Researcher: The target is a SnoaL-like domain-containing protein: MDAARVVLGVMDAWKAGIDAGDPAQVAAAFTEDAVFQGLRPYGVGRHAVADYYGSQPAGMTVTYHLLESRLLADDVALGYLTATFSYPDRPPVDLAIGVTLVRLGGEWQVAQYQASAGQPASAGRSRLGHHGHDRR

The starting design is an 89-residue minibinder: GRRLSPEEQAAYRAELRQSADRLAELVDTHLSDPEARERFRREIAEVRRELEALPDDDIAAWWALFWEMQEIVAEIIAEARRERRRRAQ

How does it sit on the target?

Modeller: Every structure and binding outcome here is computed, and none is an experimental measurement. The binder uses helices 1 and 3. Helix 1 makes mostly polar contacts: its Q18, S19, R22 and E25 form hydrogen bonds among target Q37, Y42 and Q114, while its Y12 and E15 meet the target's S116 to G118 stretch.

Helix 3 lies across the target's strands. Binder W63, F66, W67 and Q70 cover the area around target Y80, A96, G98 and Q114, and binder A74, I77 and A78 rest on a largely hydrophobic patch of target L72, V76, L78 and T100. Binder R81 and R85 form salt bridges with target D75.

Researcher: Do the binder mutations E15Y/W67F improve complementarity at the interface?

Modeller: No, predicted binding worsens greatly. Binder E15 rested against target S116, while binder W67 hydrogen-bonded to target Y80 and covered I97 and G98. Phenylalanine cannot form that bond, but the mutant has no reliable placement, so neither mutation can be singled out.

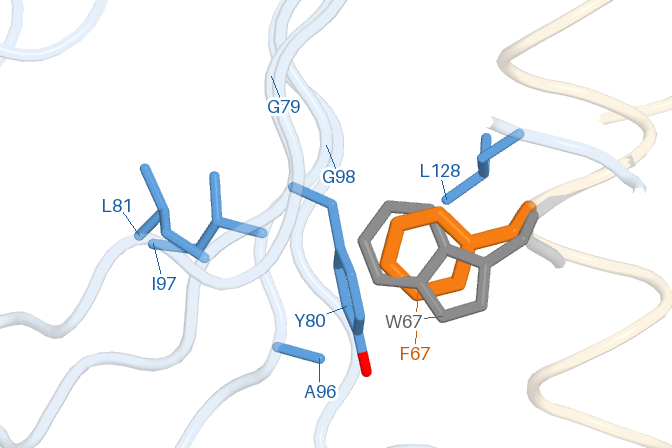
W67F laid onto the earlier pose near target Y80, I97 and G98, with the old side chain gray, the new one orange and target residues blue. Dashes in these pictures mark polar contacts in a single prediction; the text counts only contacts that most of the models share.

Researcher: Tell me what E71Q/R81W does to affinity.

Modeller: It lowers predicted affinity. On helix 3, E71 paired with target R70, and binder R81 paired with target D75 while hydrogen-bonding to the target's R103 backbone. No convincing binding mode emerges. Removing both charges plausibly contributes, though their shares are unknown.

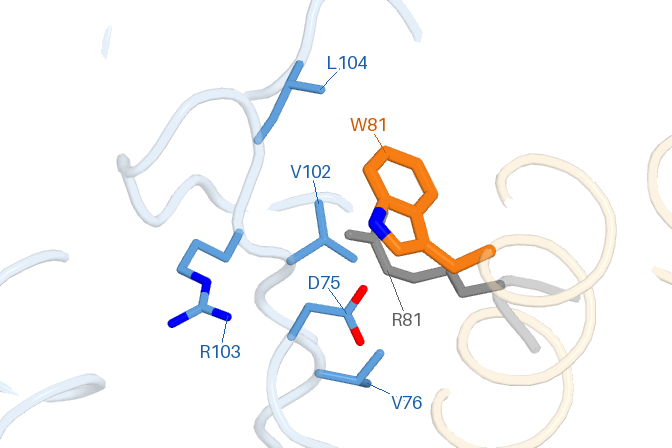
R81W beside target D75, V102 and R103.

Researcher: Determine whether binding rises after R22Q.

Modeller: No, it stays about flat in the prediction. On helix 1, glutamine keeps arginine's hydrogen bond to target Q37 and its contact with Y42, but loses the bond to Q114. Binder E15 gains a bond to the target's A117 backbone, which may compensate. The starting design remains the current lead.

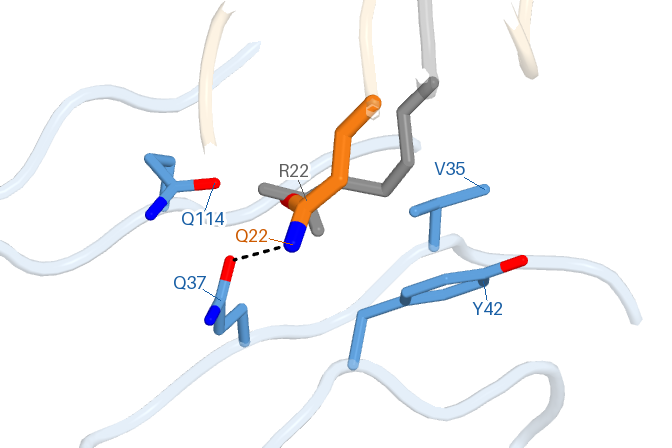
R22Q among target Q37, Y42 and Q114.

Researcher: Would I59N/A74H tighten or loosen the grip?

Modeller: It is predicted to loosen it severely. Binder I59 touched target Q119, and binder A74 nestled against target L72, L78 and T100. A bulky, polar histidine may not fit there, but the mutant's position is uncertain, and I59N could also be responsible.

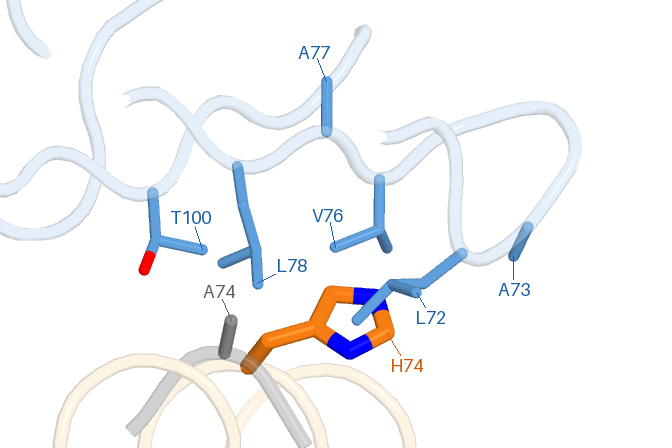
A74H facing target L72, L78 and T100.

Researcher: Does W67K sacrifice binding strength?

Modeller: No, predicted strength improves greatly. The tryptophan on helix 3 lay against target Y80, I97 and G98. Lysine still packs against target Y80, with a backbone hydrogen bond, and adds a salt bridge to target E68. Its long, flexible chain apparently suits an aromatic surface with an acid nearby. Binder F66 and Q70 also gain packing, against target G98 and Y80 respectively. This mutant becomes the current lead.

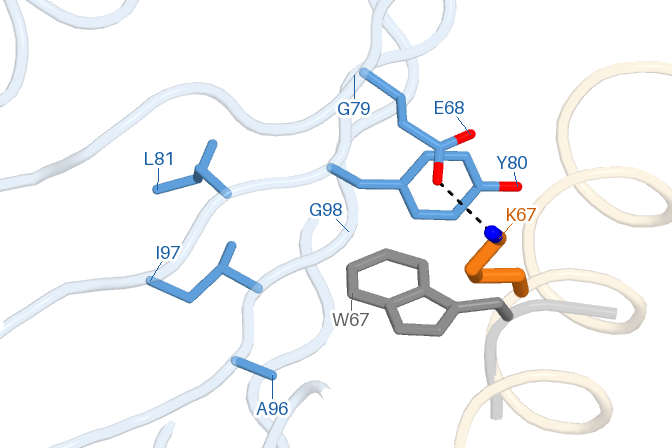
W67K near target E68, Y80 and G98.

Researcher: How should Q70K rank against the current lead?

Modeller: Far below it in predicted binding. Binder Q70 sat among target Y80, G98 and Q114 and hydrogen-bonded to Q112. The mutant cannot be placed reliably, perhaps because this central site offers a positive charge no acidic partner.

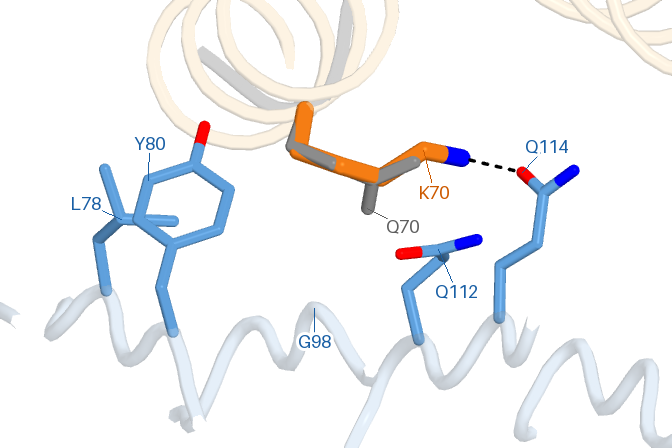
Q70K among target Y80, Q112 and Q114.

Researcher: Does R81P improve the fit to the target?

Modeller: No, modelled binding becomes much worse. Arginine's salt bridge to target D75, packing against V102 and bond to the R103 backbone all disappear, and proline makes no lasting contact. Lacking a backbone amide hydrogen, it may also disturb helix 3.

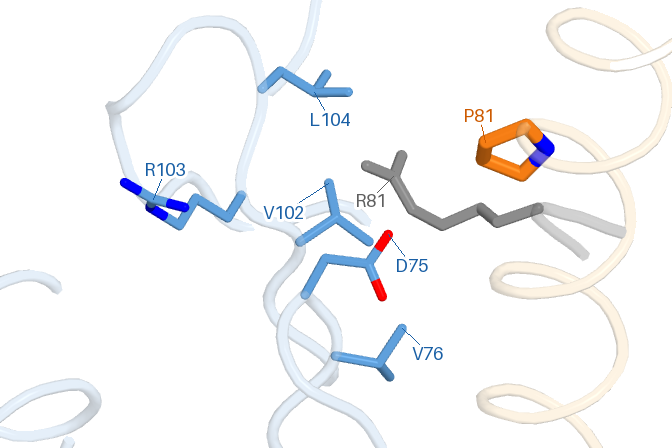
R81P beside target D75, V102 and R103.

Researcher: What does I77G do to affinity?

Modeller: It lowers predicted affinity sharply. Binder I77 leaned on target T100, and with glycine no dependable complex appears. Losing that hydrophobic side chain while making helix 3 more flexible is a likely cause.

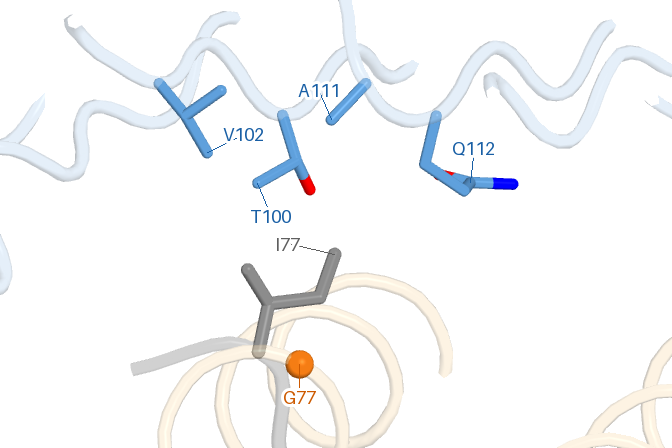
I77G opposite target T100, V102 and Q112.

Researcher: Does binding rise after E8I/A74Y/A78I?

Modeller: No, it is predicted to fall steeply. E8, on helix 1, had no stable target contact, whereas the two alanines fitted against target L72, V76, L78 and T100. The mutant's placement is unresolved. Larger side chains could push helix 3 off that patch, although E8I may contribute.

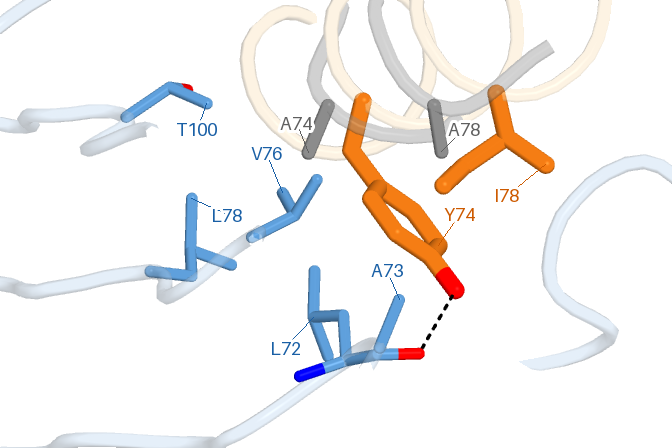
A74Y and A78I by target L72, V76, L78 and T100.

Researcher: Would E8P/Q70M tighten or loosen the hold?

Modeller: Loosen it considerably, by prediction. Methionine keeps glutamine's packing against target Y80, G98 and Q114 but loses the hydrogen bond to Q112. Binder position 8 still has no steady partner, and binder E15 loses its packing against target S116. The missing bond or a proline in helix 1 could each be costly.

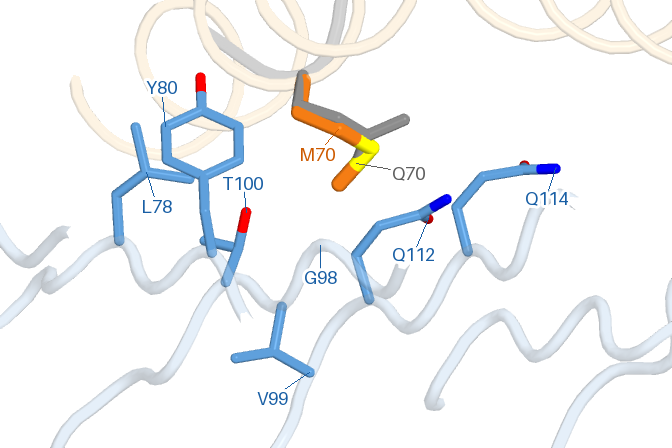
Q70M among target Y80, G98, Q112 and Q114.

Researcher: Does E8V cost binding strength?

Modeller: Yes, a great deal of predicted strength is lost. Neither glutamate nor valine consistently touches the target, so contacts do not explain it. Valine's poor helix-forming tendency is one possibility.

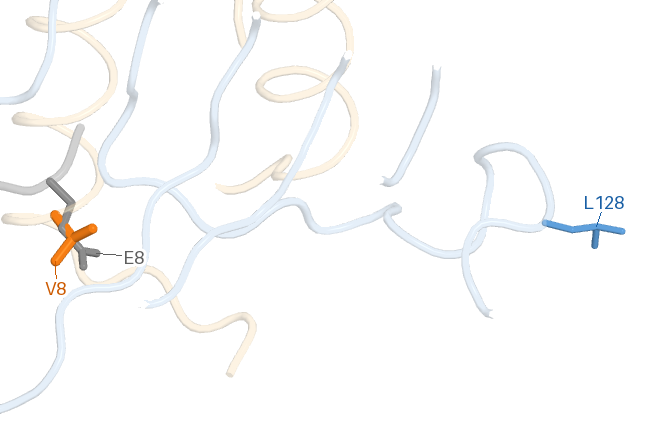
E8V with target L128.

Researcher: Where does E8F rank against the current lead?

Modeller: Below it in computed binding. Unlike glutamate, phenylalanine reaches target A117, but the binder shifts. Its Y12 gains contact with target S116, while its E15 loses both packing and a hydrogen bond there, and its W63 leaves target L67. Those losses seem to outweigh the gains.

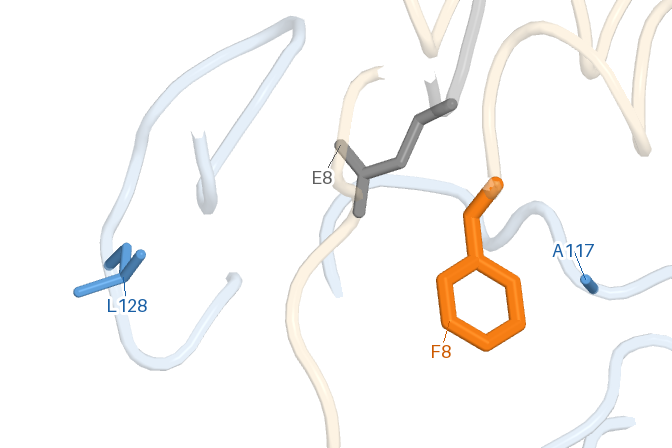
E8F near target A117 and L128.

Researcher: Does E15Y alone improve complementarity?

Modeller: No, predicted binding is far worse. Glutamate hydrogen-bonded to target S116 and packed against it. Tyrosine instead bonds to target Q114 and the backbones of G38 and A115. These new bonds apparently cannot replace an acid's fit to the serine hydroxyl.

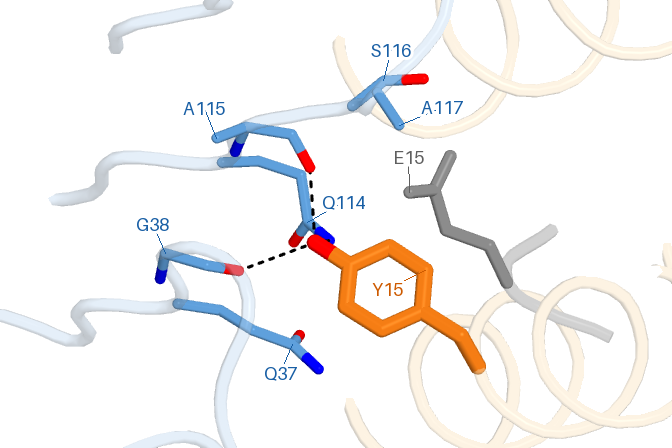
E15Y among target G38, Q114, A115 and S116.

Researcher: Tell me how Q9F/I59E affects affinity.

Modeller: It raises predicted affinity, and both mutations join W67K in the current lead. Position 9, on helix 1, has no persistent target contact before or after. On helix 3, I59 only grazed target Q119, and glutamate grazes Q119 and A121. Such faint contacts neither explain the gain nor show which mutation supplies it.

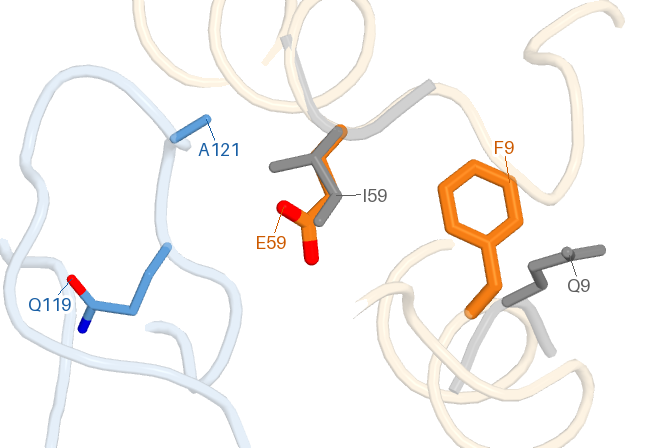
I59E and Q9F with target Q119 and A121.

Researcher: Determine whether binding rises after W63D.

Modeller: No, computed binding stays roughly level, so the current lead stands. The tryptophan on helix 3 covered target L67, Y80, A96 and P120. Aspartate instead hydrogen-bonds to the target backbone at Q119 and A121. The binder shifts, gaining packing on target A96 and L72 but losing bonds to A117 and Y42, an apparently even trade.

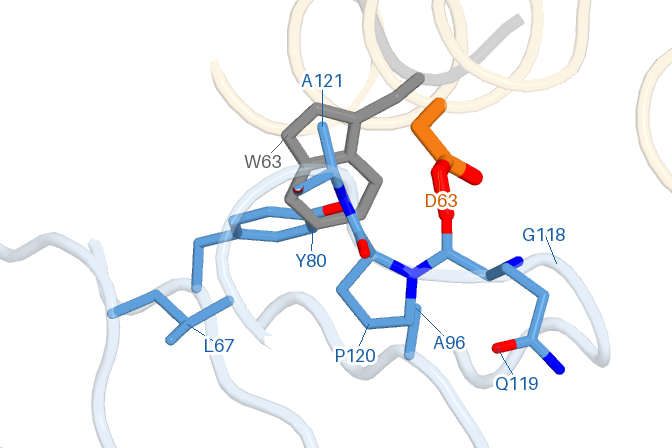
W63D near target Y80, Q119, P120 and A121.

Researcher: Would E75R tighten or loosen the grip?

Modeller: Likely neither, according to the prediction, and it is not kept. E75, on helix 3, only brushed target L72, and arginine finds no steady partner. Reversing a charge probably matters little at this edge.

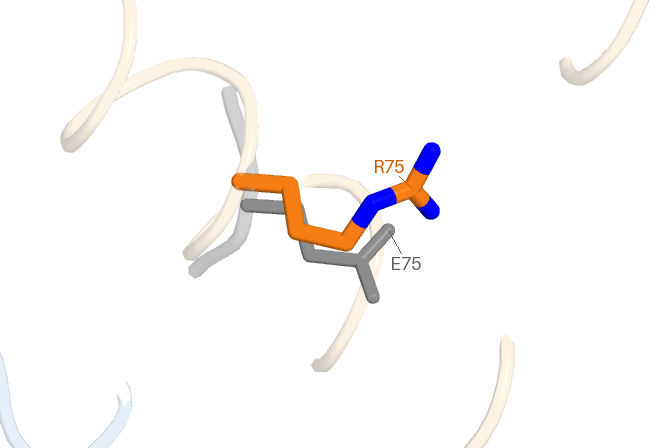
E75R, with no target residue close enough to draw.

Researcher: Does E8R/R22I/E75K sacrifice binding strength?

Modeller: No, predicted strength is about preserved, and the current lead is unchanged. Isoleucine rests against target Y42 as binder R22 did, suggesting that this contact needs no charge. The new arginine just reaches target A117, and the lysine skims target L72 as glutamate did.

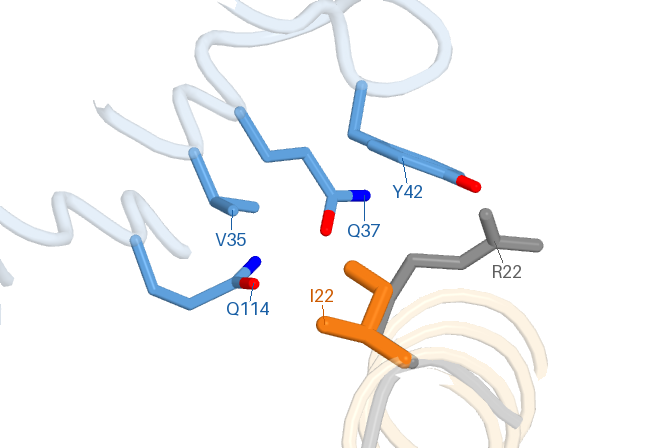
R22I beside target Q37, Y42 and Q114.

Researcher: How should S19T/W63D/V73F rank against the current lead?

Modeller: Above it in predicted binding, so all three mutations are kept. On helix 1, threonine retains serine's hydrogen bond to target Q114 and adds packing there. On helix 3, phenylalanine offers target Q112 a broader surface than valine, while aspartate gives up tryptophan's packing and only brushes target Y80 and Q119.

The binder also shifts. Its F66 moves from target I97 and G98 to Y80 and A96, its Q70 gains a bond to target Q114, and its K67 loses the backbone bond to target Y80. W63D alone was neutral, so the gain probably involves S19T, V73F or the combination.

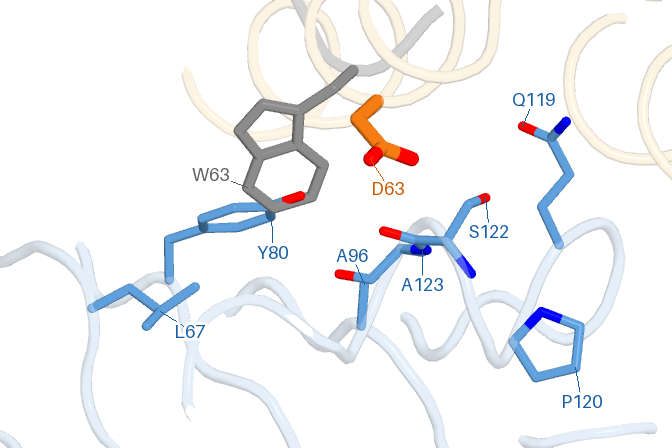
W63D near target Y80, A96 and Q119.

Researcher: Which design is best overall?

Modeller: The one carrying Q9F/S19T/I59E/W63D/W67K/V73F, predicted to bind far better than the start: GRRLSPEEFAAYRAELRQTADRLAELVDTHLSDPEARERFRREIAEVRRELEALPDDDEAAWDALFKEMQEIFAEIIAEARRERRRRAQ

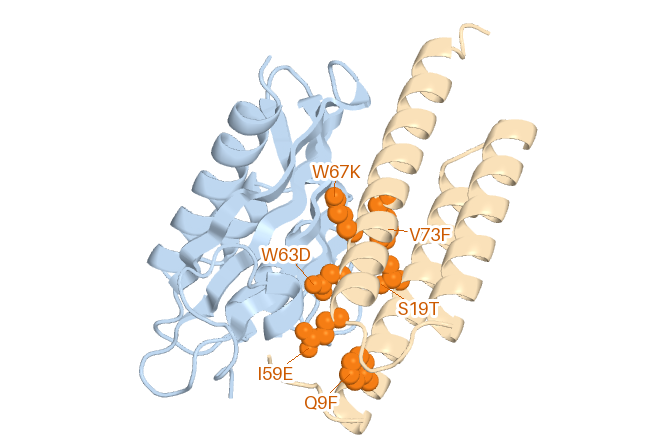
The final complex, with the target pale blue, the binder pale orange and side chains that differ from the start as orange spheres.

Researcher: What does this target want from a binder?

Modeller: The predictions favor a helix laid closely across the target's strands. The clearest gain is lysine at binder position 67, lying against target Y80 and pairing with E68. Beside it, binder F66 supplies aromatic packing, and neutral glutamine at binder 70 hydrogen-bonds to target Q112 and Q114. Further along, the favored binder has isoleucine at 77 against target T100, arginine at 81 against target D75, supported by binder R85, and apparently small residues at 74 and 78.

On helix 1, they favor glutamate over tyrosine at 15 and keep a small hydroxyl side chain at 19 for target Q114. Binder positions 22, 63 and 75 tolerate the replacements tried. Q9F, I59E, S19T and V73F are supported only in combination.

They argue against lysine at binder 70, glycine at 77, proline at 81 and probably bulk at 74 and 78, which was tried only alongside other mutations. Valine and phenylalanine at binder 8 also lower predicted binding, so a position without a steady target contact is not necessarily free to change.